Minibinder variants against a Blastocystis hominis KOW domain-containing protein

Target, the KOW domain-containing protein: MFLFLVSPGNRADFCHAHERLAVFIGLLQIEKLLKWYYDKMTKFLKAGKVVVILSGKYAGKKAFIVKVNEEGDSKYKFPYAVVCGLKRGPRKVLTSMSEKKVQKRTTMKVFTKVLNLQHFMPTRYNVDFDLADLTKGDMKPEERKEALKKVSKTFQNVYLHQNDITKERHKAGVAYFFKKLSF

Starting binder: SGVHDYVEEVAFNVHQYVKGRKGAPSRERLIEMLERAIRMMRESGQYSEEEIRVFEQMLEILRNQ

All structures and binding effects here are computed rather than measured, so they may be mistaken.

1. Problem: Binder Ser1, in a loop, hydrogen bonds to target Lys179. What does changing Ser1 to Asp do? Solution: The change is predicted to be neutral, and the starting design remains the reference. Asp1 only grazes target Tyr125, and binder Arg21 loses its hydrogen bond to the backbone of target Leu54. Neither lost bond appears decisive here.

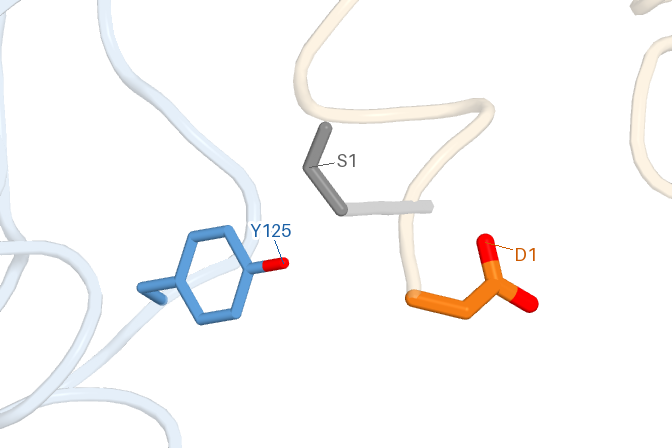
Ser1 to Asp near target Tyr125, with the old binder overlaid on the new pose, the old side chain gray, the new orange and target residues blue. In every panel, a dashed line is a polar contact in that particular model; the discussion ignores those that don't recur across predictions.

2. Problem: In helix 1, binder Glu8 brushes target Met121, Pro122 and Tyr176, while Gln16 brushes target Leu54. How do Glu8 to Leu and Gln16 to Glu fare together? Solution: The calculation disfavors the pair. The binder shifts, bringing Leu8 against target Phe44 and losing hydrogen bonds to target Arg124 and Tyr125. That rearrangement may be the cost, but this variant cannot assign it to either change.

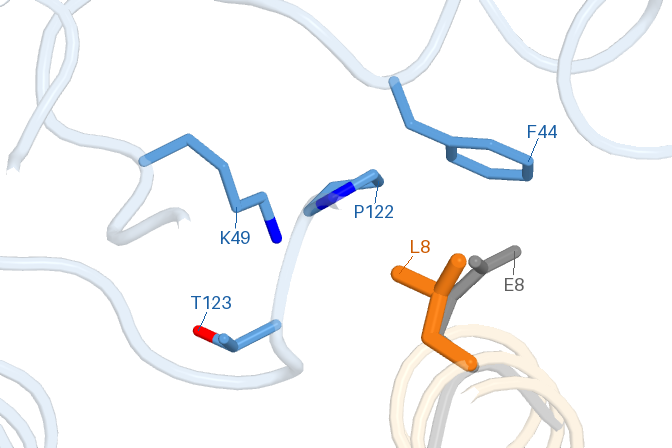
Glu8 to Leu with target Phe44, Lys49, Pro122 and Thr123, the old binder overlaid on the new pose.

3. Problem: Binder Ala11, in helix 1, hydrogen bonds through its backbone to target Tyr38. What follows from Ala11 to Val? Solution: Predicted affinity increases, and this variant becomes the reference. Val11 nestles against target Tyr37, Tyr38 and Met121, and binder His15 gains contact with that same Tyr38, although binder Asp5 stops packing against target Tyr125. The larger nonpolar side chain probably fills space that alanine leaves empty.

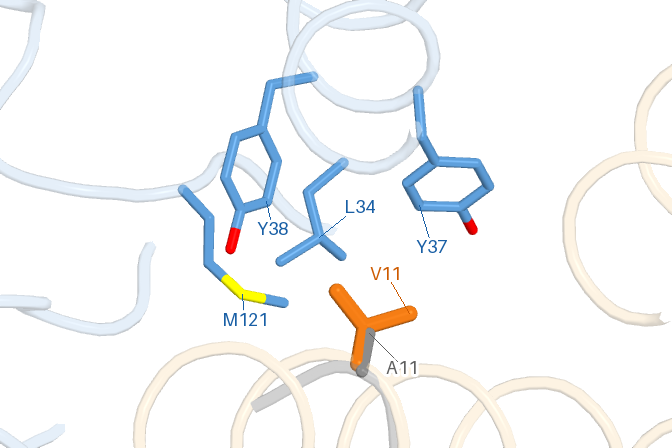
Ala11 to Val among target Leu34, Tyr37, Tyr38 and Met121.

4. Problem: Binder Phe12, in helix 1, rests on target Val52, Leu54 and Gly60. What is the effect of Phe12 to His? Solution: The variant scores below the reference. His12 meets target Leu181 instead, and binder Glu8 loses its packing with target Met121. A smaller, more polar ring seems a poor match for this hydrophobic patch.

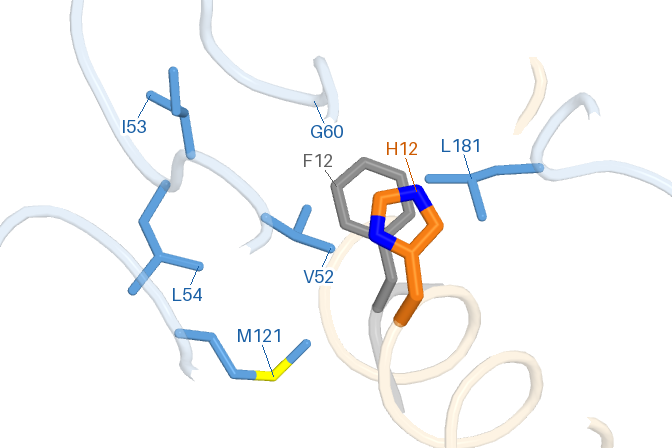
Phe12 to His with target Val52, Ile53, Leu54, Gly60, Met121 and Leu181.

5. Problem: Binder Tyr17, in helix 1, lies against target Leu27, while binder Ala24, in a loop, has no stable partner. What about Tyr17 to Ile with Ala24 to Leu? Solution: The combination is predicted to be deleterious. Neither new residue holds a contact with the target. Losing the ring over target Leu27 is a plausible cause, though the changes are not separated.

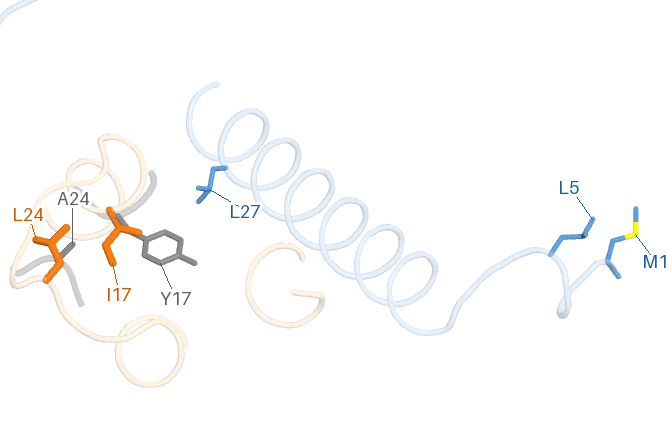
Tyr17 to Ile and Ala24 to Leu with target Met1, Leu5 and Leu27.

6. Problem: Binder Tyr17 covers target Leu27, and the binder's terminal Gln65 touches target Val23. What happens with Tyr17 to Ile and Gln65 to Ser? Solution: Predicted affinity decreases. Ile17 scarcely reaches target Leu27, and Ser65 makes no lasting contact. Both variants containing Ile17 fall short, which points toward position 17 without proving it responsible.

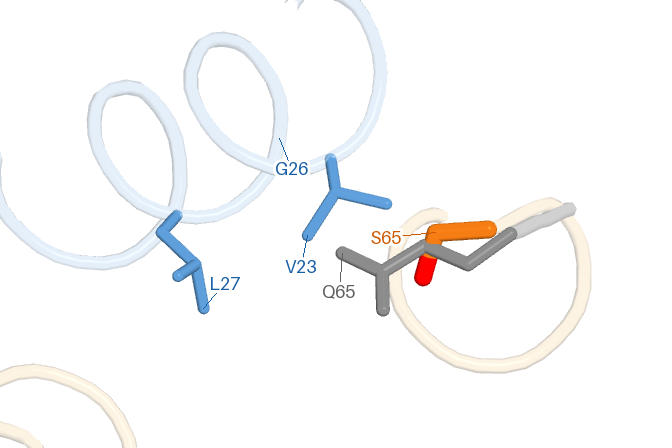
Gln65 to Ser near target Val23, Gly26 and Leu27.

7. Problem: Binder Phe55, in helix 3, leans on target Tyr37. How does Phe55 to Thr compare? Solution: It is disfavored by the calculation. Thr55 hydrogen bonds to the same tyrosine, which apparently does not repay the loss of a broad aromatic surface.

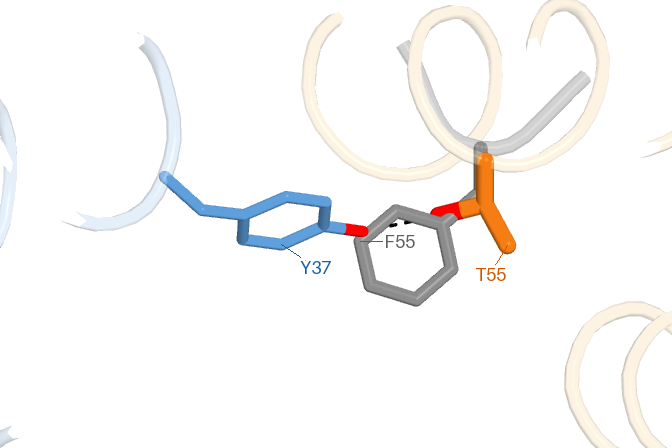
Phe55 to Thr beside target Tyr37.

8. Problem: In the current reference, binder Glu8 lies against target Met121 and Thr123 and hydrogen bonds to target Tyr176 and the Arg124 backbone. What does Glu8 to Leu do alone? Solution: It scores above the reference and is carried forward. Leu8 packs with target Met121, Thr123 and Tyr176, probably offering nonpolar contact without the cost of burying a charge. Binder His15 gains a hydrogen bond to target Tyr38, and binder Phe12 trades target Val52 for Ala59. The contrast with variant 2 could reflect either keeping Gln16 or having Val11 in the binder.

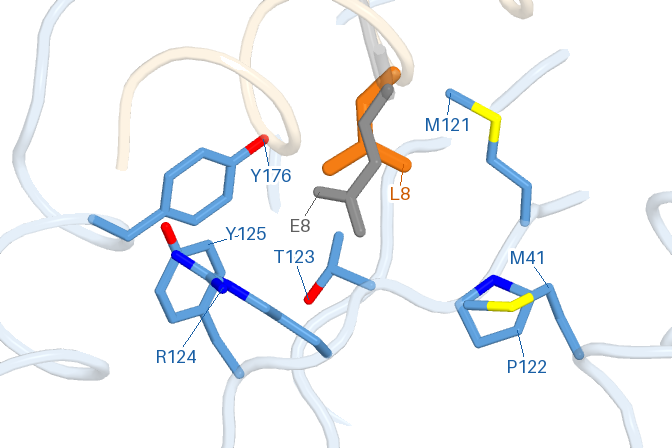
Glu8 to Leu with target Met41, Met121, Pro122, Thr123, Arg124, Tyr125 and Tyr176.

9. Problem: Binder Leu8 contacts target Met121, Thr123 and Tyr176, and Val18, further along helix 1, contacts target Leu27, Ile30 and Glu31. What comes of Leu8 to Ile with Val18 to Thr? Solution: The calculation favors the pair, making it the reference. Ile8 meets target Thr123, Tyr125 and Tyr176, while Thr18 keeps only target Ile30 and Glu31. Binder Phe12 regains target Val52, and binder Tyr47 reaches target Arg124. Isoleucine's branching may fit better, but neither change is isolated.

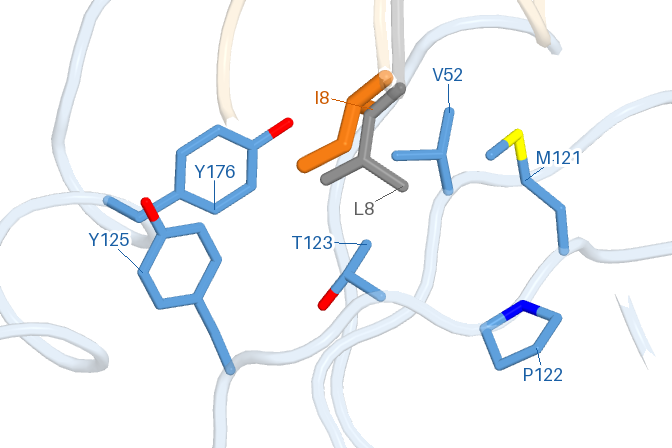
Leu8 to Ile with target Val52, Met121, Pro122, Thr123, Tyr125 and Tyr176.

10. Problem: Binder Gln57, in helix 3, rests against target Leu33. Does Gln57 to Lys matter? Solution: Predicted affinity is about unchanged, so the reference stands. Lys57 keeps the contact, probably because both side chains present a hydrocarbon stem to the leucine.

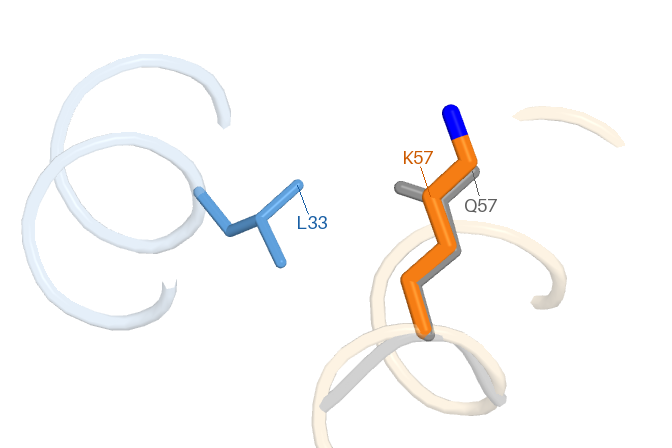
Gln57 to Lys beside target Leu33.

11. Problem: In helix 1, binder Glu9 touches target Phe183, while binder His15 hydrogen bonds to target Tyr38 and contacts target Leu54. How do Glu9 to Gln and His15 to Arg fare? Solution: Together they score below the reference. Gln9 retains its partner, but Arg15 exchanges both histidine contacts for target Leu34, and binder Arg21 loses its bond to the target Leu54 backbone. Long, charged arginine may fit less well than a compact ring, though removing the charge at position 9 could also count.

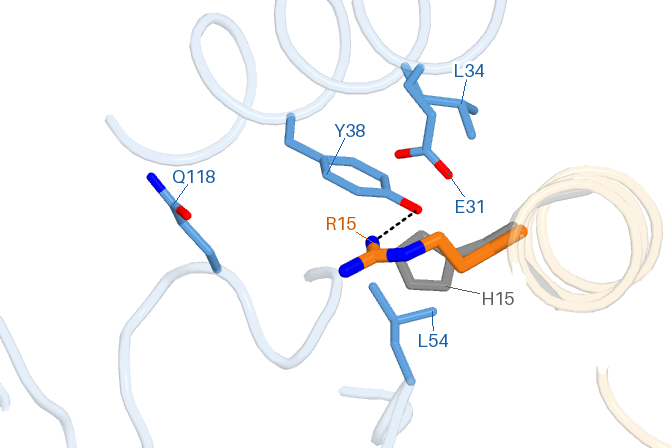
His15 to Arg with target Glu31, Leu34, Tyr38, Leu54 and Gln118.

12. Problem: Binder Val54, in helix 3, touches target Leu33 and Trp36. What results from Val54 to Ala? Solution: The variant scores about level with the reference and is not kept. Ala54 retains only the tryptophan, suggesting that this position's leucine contact adds little.

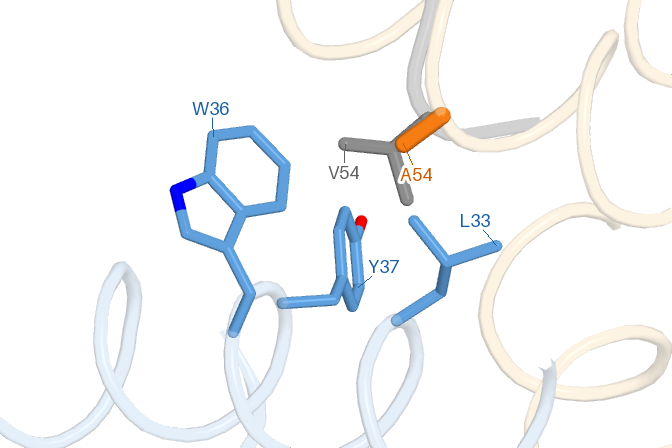
Val54 to Ala near target Leu33, Trp36 and Tyr37.

13. Problem: Binder Gln16 grazes target Leu54, and binder Met58, in helix 3, sits against target Ile30, Leu33 and Leu34. What do Gln16 to Leu and Met58 to Gln do? Solution: Predicted affinity decreases sharply. The binder cannot be placed reliably, so its new contacts are unknown. A polar amide facing those aliphatic residues is a likely liability, although Leu16 may contribute.

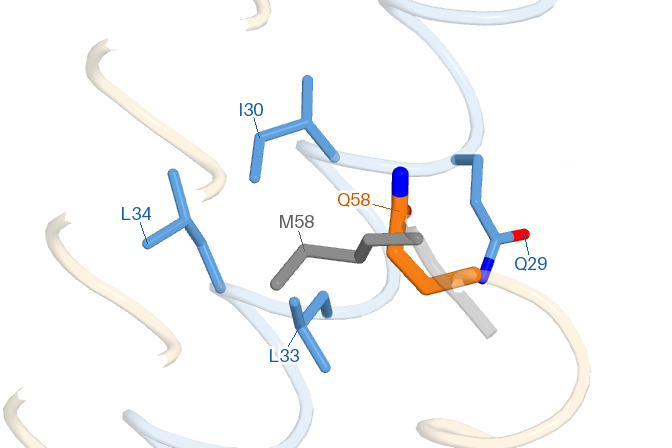
Met58 to Gln with target Gln29, Ile30, Leu33 and Leu34.

14. Problem: Binder Tyr17 lies over target Leu27. How does Tyr17 to Phe compare? Solution: It is predicted to be neutral, and tyrosine stays. Phe17 preserves the contact, though binder Arg21 no longer packs with target Ser55. The ring appears to matter more than its hydroxyl.

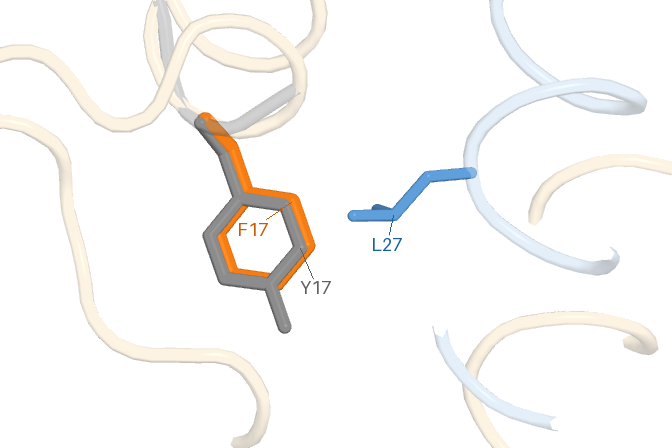
Tyr17 to Phe beside target Leu27.

15. Problem: Binder Phe12 covers target Val52, Leu54, Ala59, Gly60 and Phe183. Binder Glu51, in helix 3, contacts target Tyr37 and Lys40 and forms a salt bridge with target Arg124. What follows from Phe12 to His with Glu51 to Asn? Solution: The pair is predicted to be strongly deleterious, and no trustworthy model of the complex emerges. His12 is disfavored alone in variant 4, and the short, uncharged Asn51 may compound the loss.

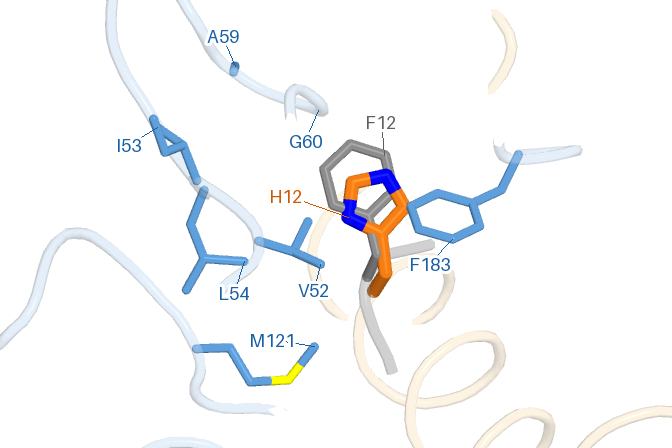
Phe12 to His with target Val52, Ile53, Leu54, Ala59, Gly60, Met121 and Phe183.

16. Problem: Binder Thr18 touches target Ile30 and Glu31, while binder Glu51 engages target Tyr37, Lys40 and Arg124. What happens with Thr18 to Val and Glu51 to Ile? Solution: The pair is predicted to be beneficial and becomes the reference. Val18 keeps the same partners. Ile51 gives up the salt bridge but packs against target Trp36, Tyr37 and Lys40, and binder His15 adds packing with target Tyr38. Extra nonpolar contact may outweigh the lost ion pair, though either change could be responsible.

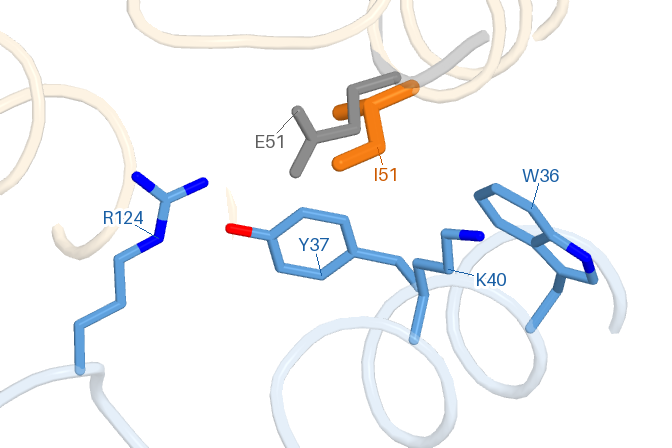
Glu51 to Ile with target Trp36, Tyr37, Lys40 and Arg124.

Variant 16 is the best overall, scoring far above the start with a confidently predicted interface. Its net changes are Glu8 to Ile, Ala11 to Val and Glu51 to Ile.

Final binder: SGVHDYVIEVVFNVHQYVKGRKGAPSRERLIEMLERAIRMMRESGQYSEEIIRVFEQMLEILRNQ

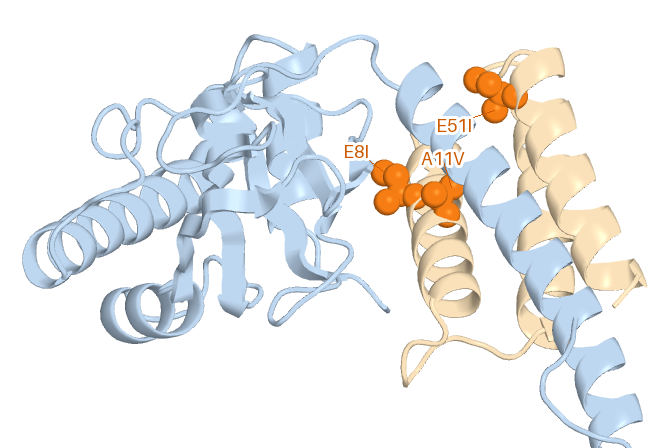
The final complex, with the target pale blue, the binder pale orange and side chains that differ from the start as orange spheres.

The predictions favor a binder that lays nonpolar side chains from two helices across this target. On helix 1, they favor Leu or Ile at position 8 against target Thr123 and Tyr176, Val11 against target Tyr37, Tyr38 and Met121, and Phe12 on the patch around target Leu54. On helix 3, they favor Phe55 against target Tyr37. Paired changes suggest, less firmly, that the binder benefits from His15, an aromatic ring at 17, Ile51 beside target Trp36, and Met58 on target Ile30, Leu33 and Leu34. Binder positions 1, 54 and 57 tolerate the changes tried. The main thing to avoid, by these predictions, is replacing the binder's large hydrophobic side chains at 12, 55 and probably 58 with more polar ones, even when a hydrogen bond is gained.